# Exploring a minibinder against a DUF6527 family protein

The target is a DUF6527 family protein from Alphaproteobacteria.

Target sequence: MKFTPVFRSILVSLRLVSRPDLTVRRAVEQPASKDLVGGEIVIVGEKTQLKWAVLKCPGGCGNIMRLPLRDRASPRWSVTADWLGRATATPSVHQKNACRAHYWIKRGRVVWCEDSWCGPSNGTHA

Starting binder: QSLVYFNVLDPGDSVIIFSGESVVEESSPEEVARAFAREVRAEYPDLVSRNLYVYYEFDGNDYDVYLKDVKPQ

Here is the predicted structure of the unmutated complex.
């Protein structure tokens, strides 16, 4: 039985933690684009060999980001989850096509860079 | 036809040029790499001088190549 999402929701309800922008879900195989939901980052692979981190662009543009986690990739991302399932990714995610999103993921929060074309609204971007 | 998950990356700047999935006609990972090289050279000529990197999953396995190392055939 998985208690982390329920426990996190209780803490958010009690105002002990902020509601995160991105939480981690694990999968063995890459999720199909239609099965991806906003607010999740999917870590793909076995625990001993992580392969991909997959998320919908947090700016809402619909692009799917598939970040390589394998040591051989260049660049390579590292994505971790804390005890509440809040994602942290390094380095930043910077996309040069489409919405040109540029952001950090820190303890479940999306932190947008100034040069990002995509972001929250006040930040609503078309 | 095969489903390919891919990134075209610029490791010098740690950026994603583009990322996604595509159904391809190519039957081998080498043919997939040649197709990406043709596409990048045609659609992004300003990037040809950069040392672009393709990381992709084909038929359950991971492959990578620098575009400058891909033979034009």
């Amino acid at each position: 039985m998985k208690f982390t999402p329920v426990f996190r929701s209780i803490l958010v309800s009690l105002r002990l933690v902020s509601r995160p922008d991105l939480t981690v879900r694990r999968a063995v195989e890459q999720p199909a684009s239609k099965d991806l939901v906003g607010g999740e980052i999917v870590i793909v692979g076995e625990k001993t060999q992580l392969k991909w981190a997959v998320l919908k662009c947090p700016g809402g543009c619909g692009n799917i980001m598939r970040l390589p986690l394998r040591d051989r990739a260049s660049p390579r991302w590292s994505v971790t989850a804390d005890w509440l399932g809040r994602a942290t990714a390094t380095p930043s995610v910077h996309q040069k096509n489409a919405c040109r999103a540029h952001y950090w993921i820190k303890r479940g929060r999306v932190v947008w860079c100034e040069d990002s074309w995509c972001g929250p609204s006040n930040g609503t971007h078309a | 036809q095969s489903l390919v998950y891919f990134n075209v990356l610029d490791p010098g700047d740690s950026v994603i040029i583009f990322s996604g999935e595509s159904v391809v006609e190519e039957s081998s990972p080498e043919e997939v790499a040649r197709a990406f090289a043709r596409e990048v050279r045609a659609e992004y000529p300003d990037l040809v001088s950069r040392n672009l990197y393709v990381y992709y999953e084909f038929d359950g396995n991971d492959y990578d190549v620098y575009l400058k190392d891909v033979k034009p055939q």

All structures and binding outcomes here are computed predictions; none has been measured.

## Variant 1

The binder's Asp62 forms a salt bridge with target Arg70. What does the longer glutamate do in place of Asp62?

The mutation is predicted to be tolerated, and the starting design remains the baseline, the best design so far. Glutamate keeps the bridge and also reaches target Lys51, with no evident benefit.

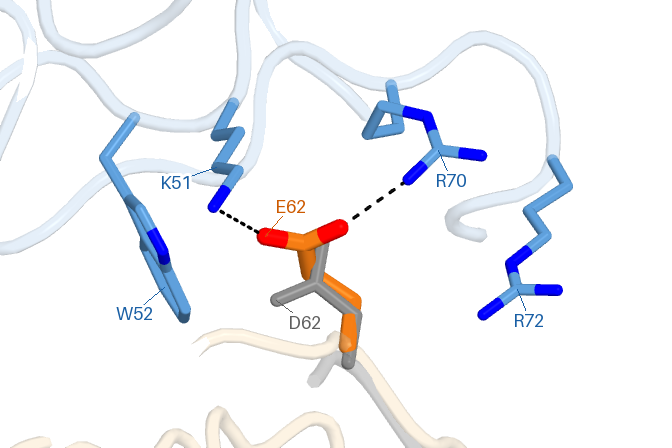
Glutamate (new, orange) in place of Asp62 (old, gray), with target Lys51, Trp52, Arg70 and Arg72 in blue. Each close-up shows one of several predicted models, with close polar atoms joined by dashes; the text goes by what most predictions agree on, which may be fewer bonds.

## Variant 2

Arg50, in a binder loop, makes no lasting contact with the target. Does reversing its charge, with aspartate in place of Arg50, matter?

The predicted effect is neutral, so the baseline stands. Aspartate finds no regular partner either, which probably explains the indifference.

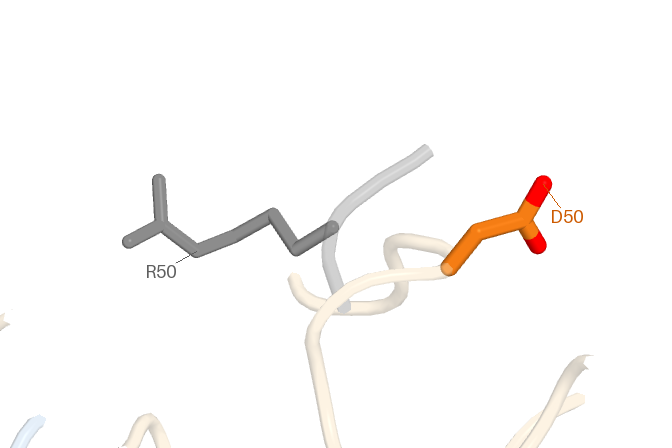
Aspartate in place of Arg50, with the old binder laid onto the new pose.

## Variant 3

On the binder's third strand, Tyr53 hydrogen-bonds to the target's Arg72 backbone and rests against Ala73 and Ser74. What happens with glycine in place of Tyr53?

This is predicted to be damaging and is dropped. No reliable bound arrangement emerges, plausibly because glycine removes those contacts and loosens the strand.

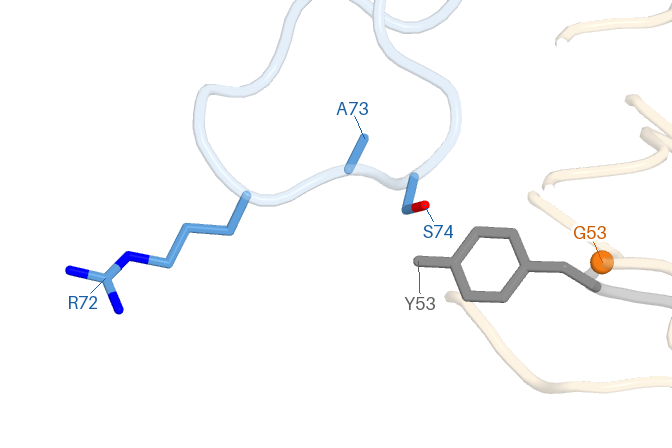
Glycine in place of Tyr53, near target Arg72, Ala73 and Ser74.

## Variant 4

Asn7, on the binder's first strand, hydrogen-bonds to the backbone of target Arg66. How does alanine fare in place of Asn7?

It is predicted to be advantageous and joins the baseline. Its methyl group nestles against target Trp52 and Pro68, suggesting that this patch prefers a small nonpolar group to an amide.

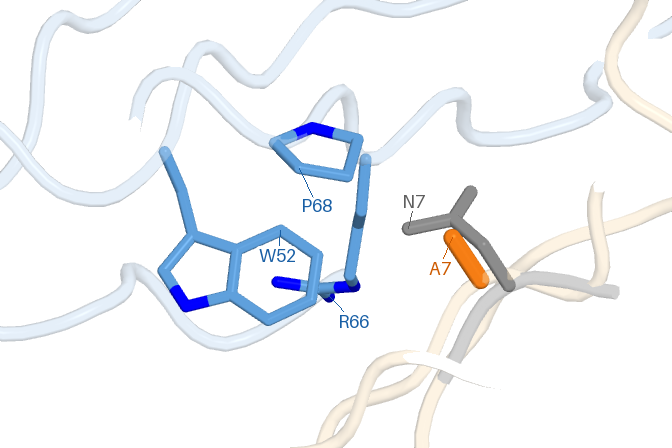
Alanine in place of Asn7, near target Trp52, Arg66 and Pro68.

## Variant 5

Binder Tyr5 touches target Gln30 and Arg66, binder Glu21 bonds with target Ser33 and Arg66, and binder Glu57 with target Gln30, Lys51 and Trp52. What if we put phenylalanine in place of Tyr5, lysine in place of Glu21 and methionine in place of Glu57?

The set is predicted to be damaging and is discarded. Phenylalanine and methionine both lean on target Trp52, but the glutamates' salt bridges are gone, and lysine brings positive charge beside target Arg66. Repulsion may contribute, though no mutation is tested alone.

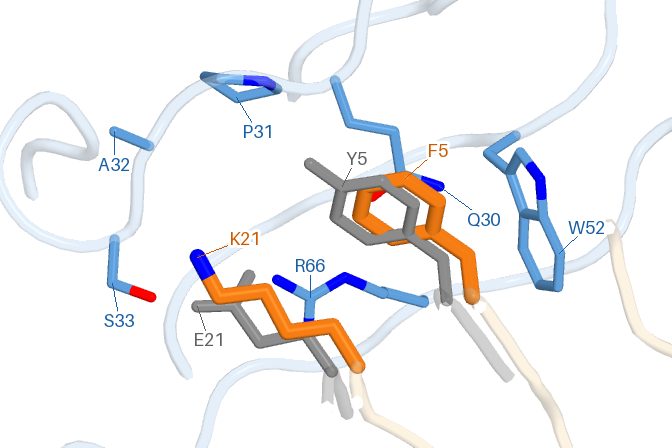
Phenylalanine in place of Tyr5 and lysine in place of Glu21, near target Gln30, Trp52 and Arg66.

## Variant 6

The binder's Ala7 sits against target Trp52 and Pro68. What about glutamate in place of Ala7?

The prediction is that it is severely damaging, so alanine stays. The binder finds no convincing placement, probably because a larger, charged group is costly to bury here.

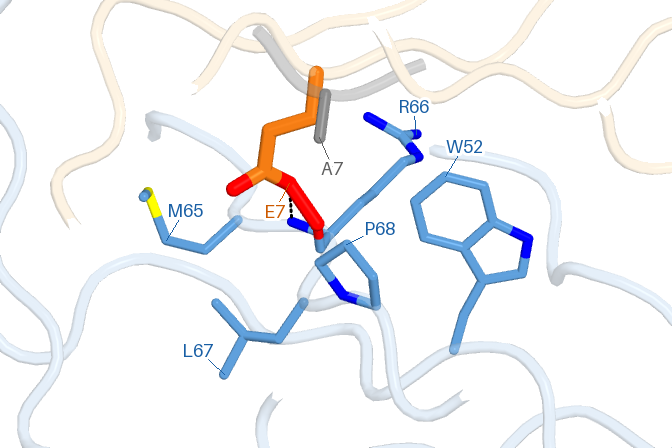
Glutamate in place of Ala7, near target Trp52, Arg66 and Pro68.

## Variant 7

Return to the binder trio facing target Gln30, Ser33, Lys51, Trp52 and Arg66. What comes of tryptophan in place of Tyr5, isoleucine in place of Glu21 and tyrosine in place of Glu57?

Together they are predicted to be highly damaging, and none is kept. The bound arrangement is uncertain, so added bulk and lost salt bridges are only candidate causes.

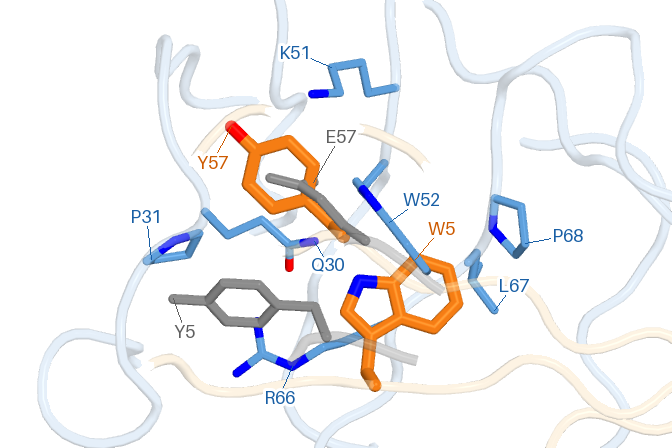
Tryptophan in place of Tyr5 and tyrosine in place of Glu57, laid onto the earlier pose near target Lys51, Trp52 and Arg66.

## Variant 8

On the binder's second strand, Val15 lies against target His94 and Lys96. How does serine do in place of Val15?

Predicted to be advantageous, it enters the baseline. Serine keeps both contacts and hydrogen-bonds to target Lys96, which also gains a salt bridge from binder Asp13. Polar company seems to suit this lysine.

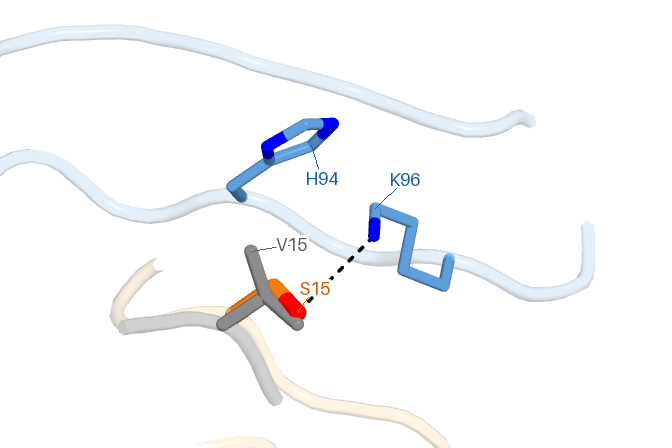
Serine in place of Val15, near target His94 and Lys96.

## Variant 9

Asn61, on the binder's fourth strand, has no consistent target partner. Does aspartate in place of Asn61 make a difference?

It is predicted to be tolerated, leaving the baseline unchanged. The new charge also goes without a partner, and so presumably has little to offer.

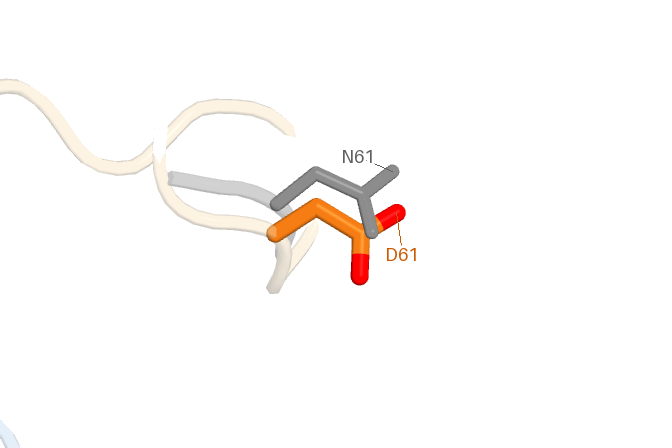
Aspartate in place of Asn61, with no target residue close enough to draw.

## Variant 10

Binder Asp62 pairs with target Arg70, while its backbone bonds to target Arg72. What follows from tyrosine in place of Asp62?

This variant is predicted to be damaging and is set aside. The ring meets target Lys51, Trp52 and Arg70, but the salt bridge disappears, and binder Tyr53 and Asp64 lose their bonds to target Arg72. Since glutamate is tolerated, negative charge appears to matter here.

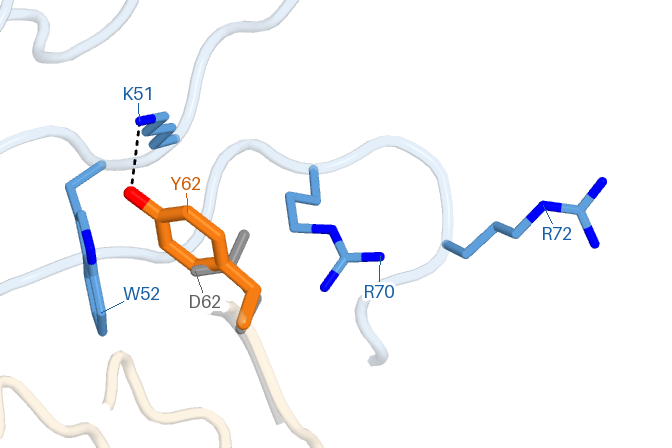
Tyrosine in place of Asp62, near target Lys51, Trp52, Arg70 and Arg72.

## Variant 11

Binder Glu21 hydrogen-bonds to target Ser33 and forms a salt bridge with target Arg66. What does uncharged glutamine do in place of Glu21?

The swap is predicted to be neutral and is not adopted. Glutamine hydrogen-bonds to the same arginine, which may make up for the lost bridge.

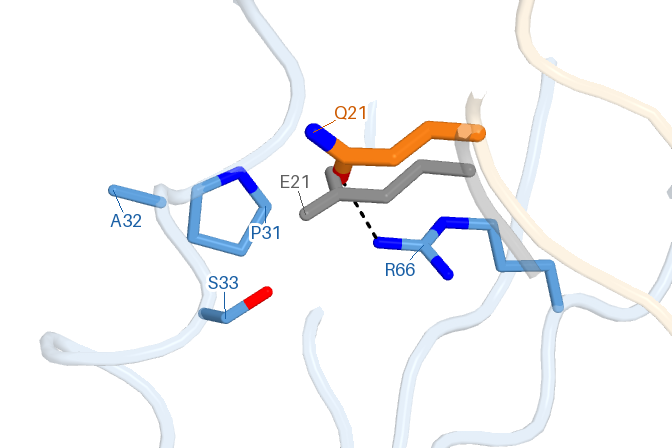
Glutamine in place of Glu21, near target Ser33 and Arg66.

## Variant 12

Binder Tyr53 still lies along the target loop from Arg72 to Ser74. How about leucine in place of Tyr53?

Leucine is predicted to be damaging, and tyrosine remains. The new side chain only grazes target Ser74 and cannot hydrogen-bond. Taken with glycine, this suggests that the loop needs tyrosine's reach, its hydroxyl, or both.

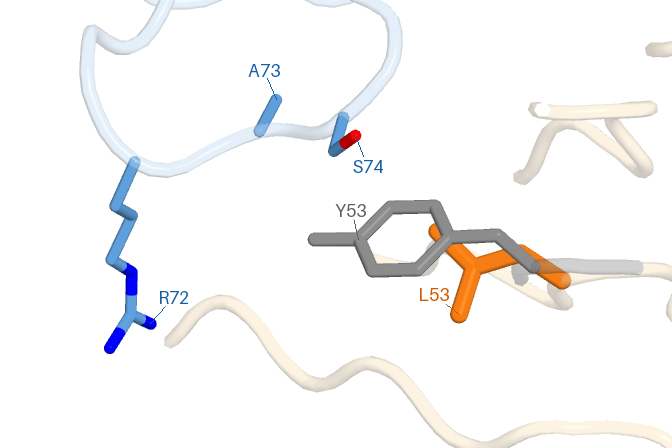
Leucine in place of Tyr53, near target Arg72, Ala73 and Ser74.

## Variant 13

Pro11, in a binder loop, rests on target Ser74. What would you expect from leucine in place of Pro11?

It is predicted to be very damaging, so proline stays. Leucine merely brushes target Ser74 and Arg76, and binder Arg50 now lies near the like-charged target Lys96. Proline's rigid ring may be what holds the loop in shape.

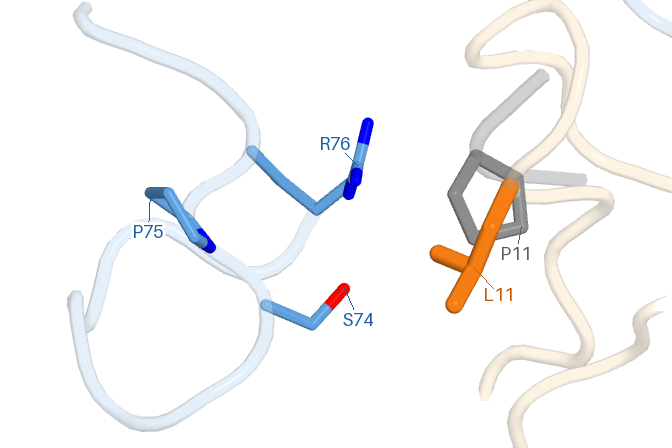
Leucine in place of Pro11, near target Ser74, Pro75 and Arg76.

## Variant 14

Binder Ser14 touches target Pro75, binder Ile16 meets target Met65, Leu67 and Trp77, and Glu43 on the binder's helix has no stable target contact. What happens with glutamine in place of Ser14, leucine in place of Ile16 and lysine in place of Glu43?

The combination is predicted to be tolerated, and the baseline holds. Glutamine still touches target Pro75. Leucine retains target Met65 and the backbone hydrogen bonds to target His94 and Lys96, which may be enough.

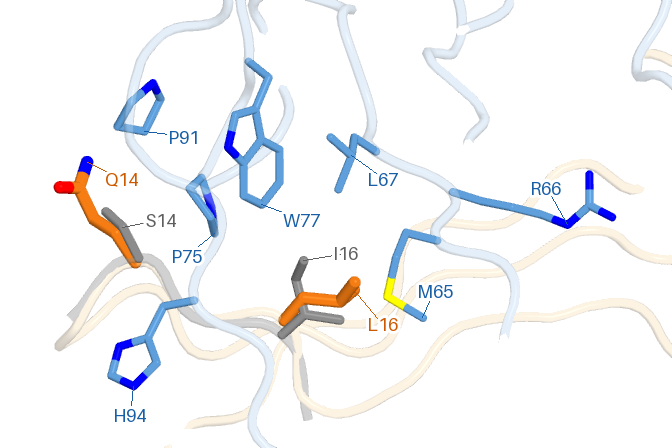
Leucine in place of Ile16 and glutamine in place of Ser14, near target Met65, Pro75 and His94.

## Variant 15

Binder Tyr5 contacts target Gln30 and Arg66, binder Phe18 skims target Asn97, and binder Asp62 bonds with target Arg70 and Arg72. What about threonine in place of Tyr5, proline in place of Phe18 and glutamate in place of Asp62?

This set is predicted to be advantageous, and all three join the baseline. Threonine settles against target Trp52, proline still only skims target Asn97, and glutamate keeps its bonds while pressing against target Arg72. Binder Asp10 gains a salt bridge to target Lys96. Glutamate alone is neutral in an earlier baseline, so the gain may involve the other mutations or the combination.

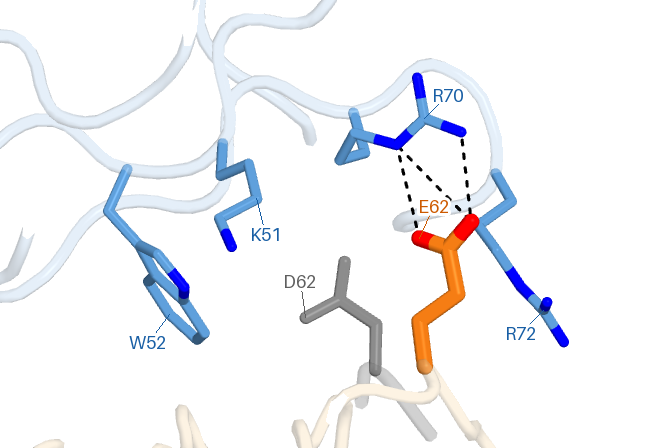
Glutamate in place of Asp62, near target Lys51, Trp52, Arg70 and Arg72.

## Variant 16

Binder Pro11 and Ser14 touch target Ser74 and Pro75 respectively, while binder Tyr55 spans target Trp52, Pro68, Arg70, Arg72 and Ala73. How do glutamate in place of Pro11, lysine in place of Ser14 and leucine in place of Tyr55 fare?

They are predicted to be strongly damaging and are dropped. The first two positions keep their partners, but leucine falls short of target Arg72 and Ala73, and binder Tyr53 loses its hydrogen bond. Reduced coverage and the missing proline could both contribute.

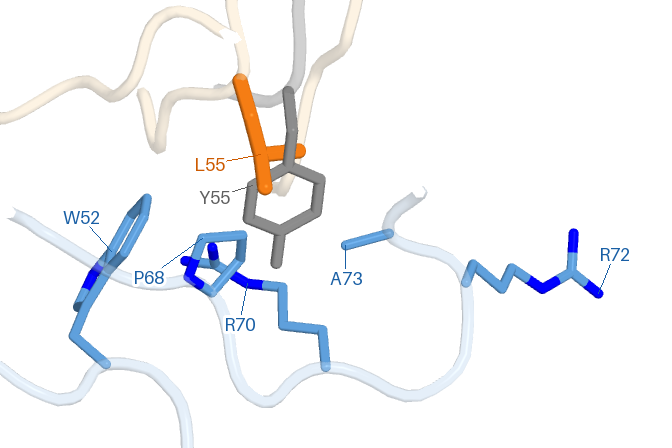
Leucine in place of Tyr55, near target Trp52, Pro68, Arg72 and Ala73.

## Variant 17

Binder Phe6 grazes target Trp52, binder Ile16 now rests on target Leu67 and Gln95, and binder Asp64 pairs with target Arg72. What results from isoleucine in place of Phe6, serine in place of Ile16 and alanine in place of Asp64?

The baseline stays, as the trio is predicted to be severely damaging. No dependable complex emerges. Losing a hydrophobic anchor and a salt bridge could explain this, but their shares cannot be separated.

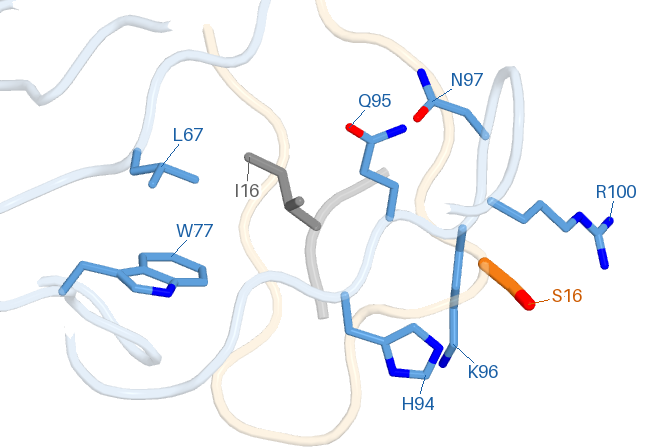
Serine in place of Ile16, laid onto the earlier pose near target Leu67, His94 and Gln95.

## Variant 18

Besides touching target Leu67 and Gln95, binder Ile16 pairs its backbone with target His94 and Lys96. What does phenylalanine do in place of Ile16?

It is predicted to be highly damaging and is not kept. The backbone pairing survives and the ring meets target Met65 and Leu67, but binder Ala7 parts from target Pro68, and binder Ile17 from target Lys96. The ring's bulk may displace its neighbours.

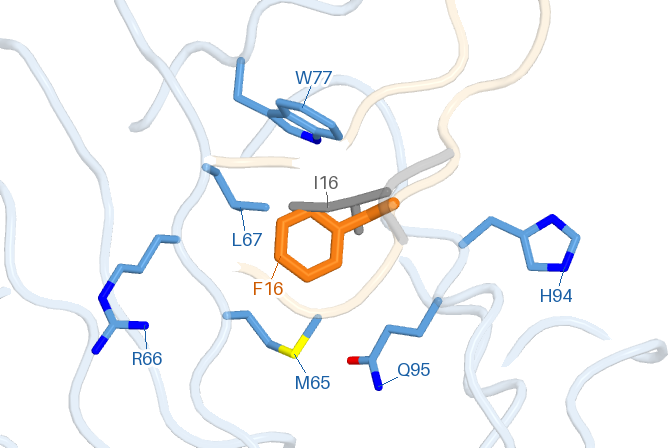
Phenylalanine in place of Ile16, near target Met65, Leu67 and His94.

## Variant 19

Binder Tyr44 touches target Asn97, binder Tyr55 stretches from target Trp52 to Ala73, and binder Asp64 bridges to target Arg72. What if phenylalanine stands in place of Tyr44, Tyr55 and Asp64 alike?

The variant is predicted to be very damaging and is discarded. Binder Phe44 only brushes target Lys96, and binder Phe55 lets go of target Arg72 and Ala73. Binder Phe64 touches both but offers no salt bridge. Lost polar groups are a plausible cause, though no single mutation can be blamed.

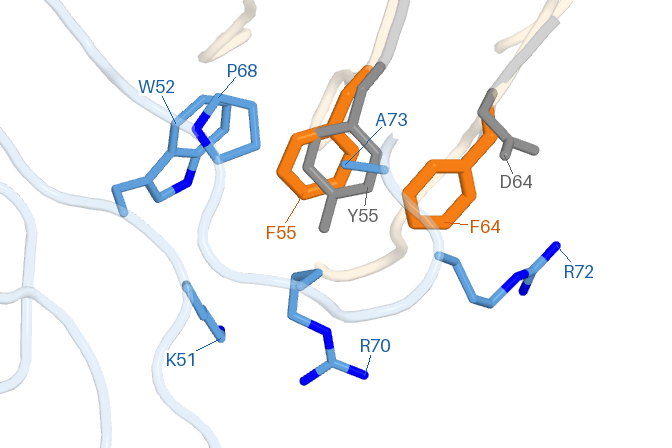
Phenylalanine in place of Tyr55 and Asp64, near target Trp52, Arg72 and Ala73.

## What this target wants

The best design is variant 15, predicted to be far better than the start. It carries Thr5, Ala7, Ser15, Pro18 and Glu62.

Final binder: QSLVTFAVLDPGDSSIIPSGESVVEESSPEEVARAFAREVRAEYPDLVSRNLYVYYEFDGNEYDVYLKDVKPQ

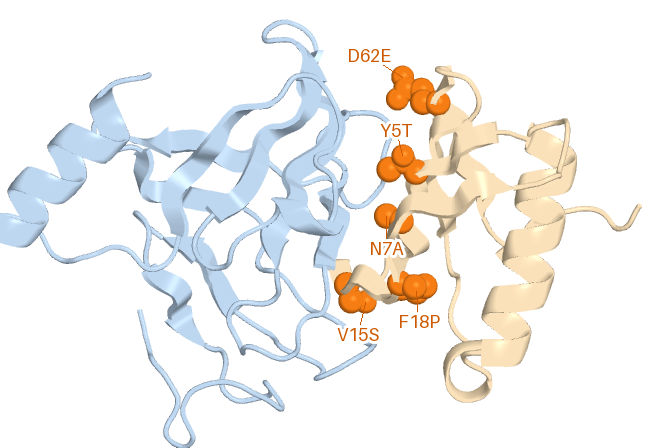
The final complex, with the target pale blue, the binder pale orange and side chains changed from the start as orange spheres.

The predictions favor a binder strand that pairs its backbone with target His94 and Lys96, with serine at position 15 and an aliphatic side chain of isoleucine's size at 16. Against target Trp52 and Pro68 they favor a small nonpolar residue at binder position 7. Along the target loop from Arg70 to Ser74, they favor keeping the binder's Pro11, Tyr53 and Tyr55, with acidic residues at 62 and 64. Binder position 21, facing target Arg66, accepts glutamate or glutamine.

They disfavor glutamate at binder position 7, leucine at 11, aromatic rings at 16 or 62, and smaller residues at 53. Lysine at 21, loss of the acid at 57 or 64, and replacement of Tyr55 also look best avoided, although that evidence comes only from combined mutations.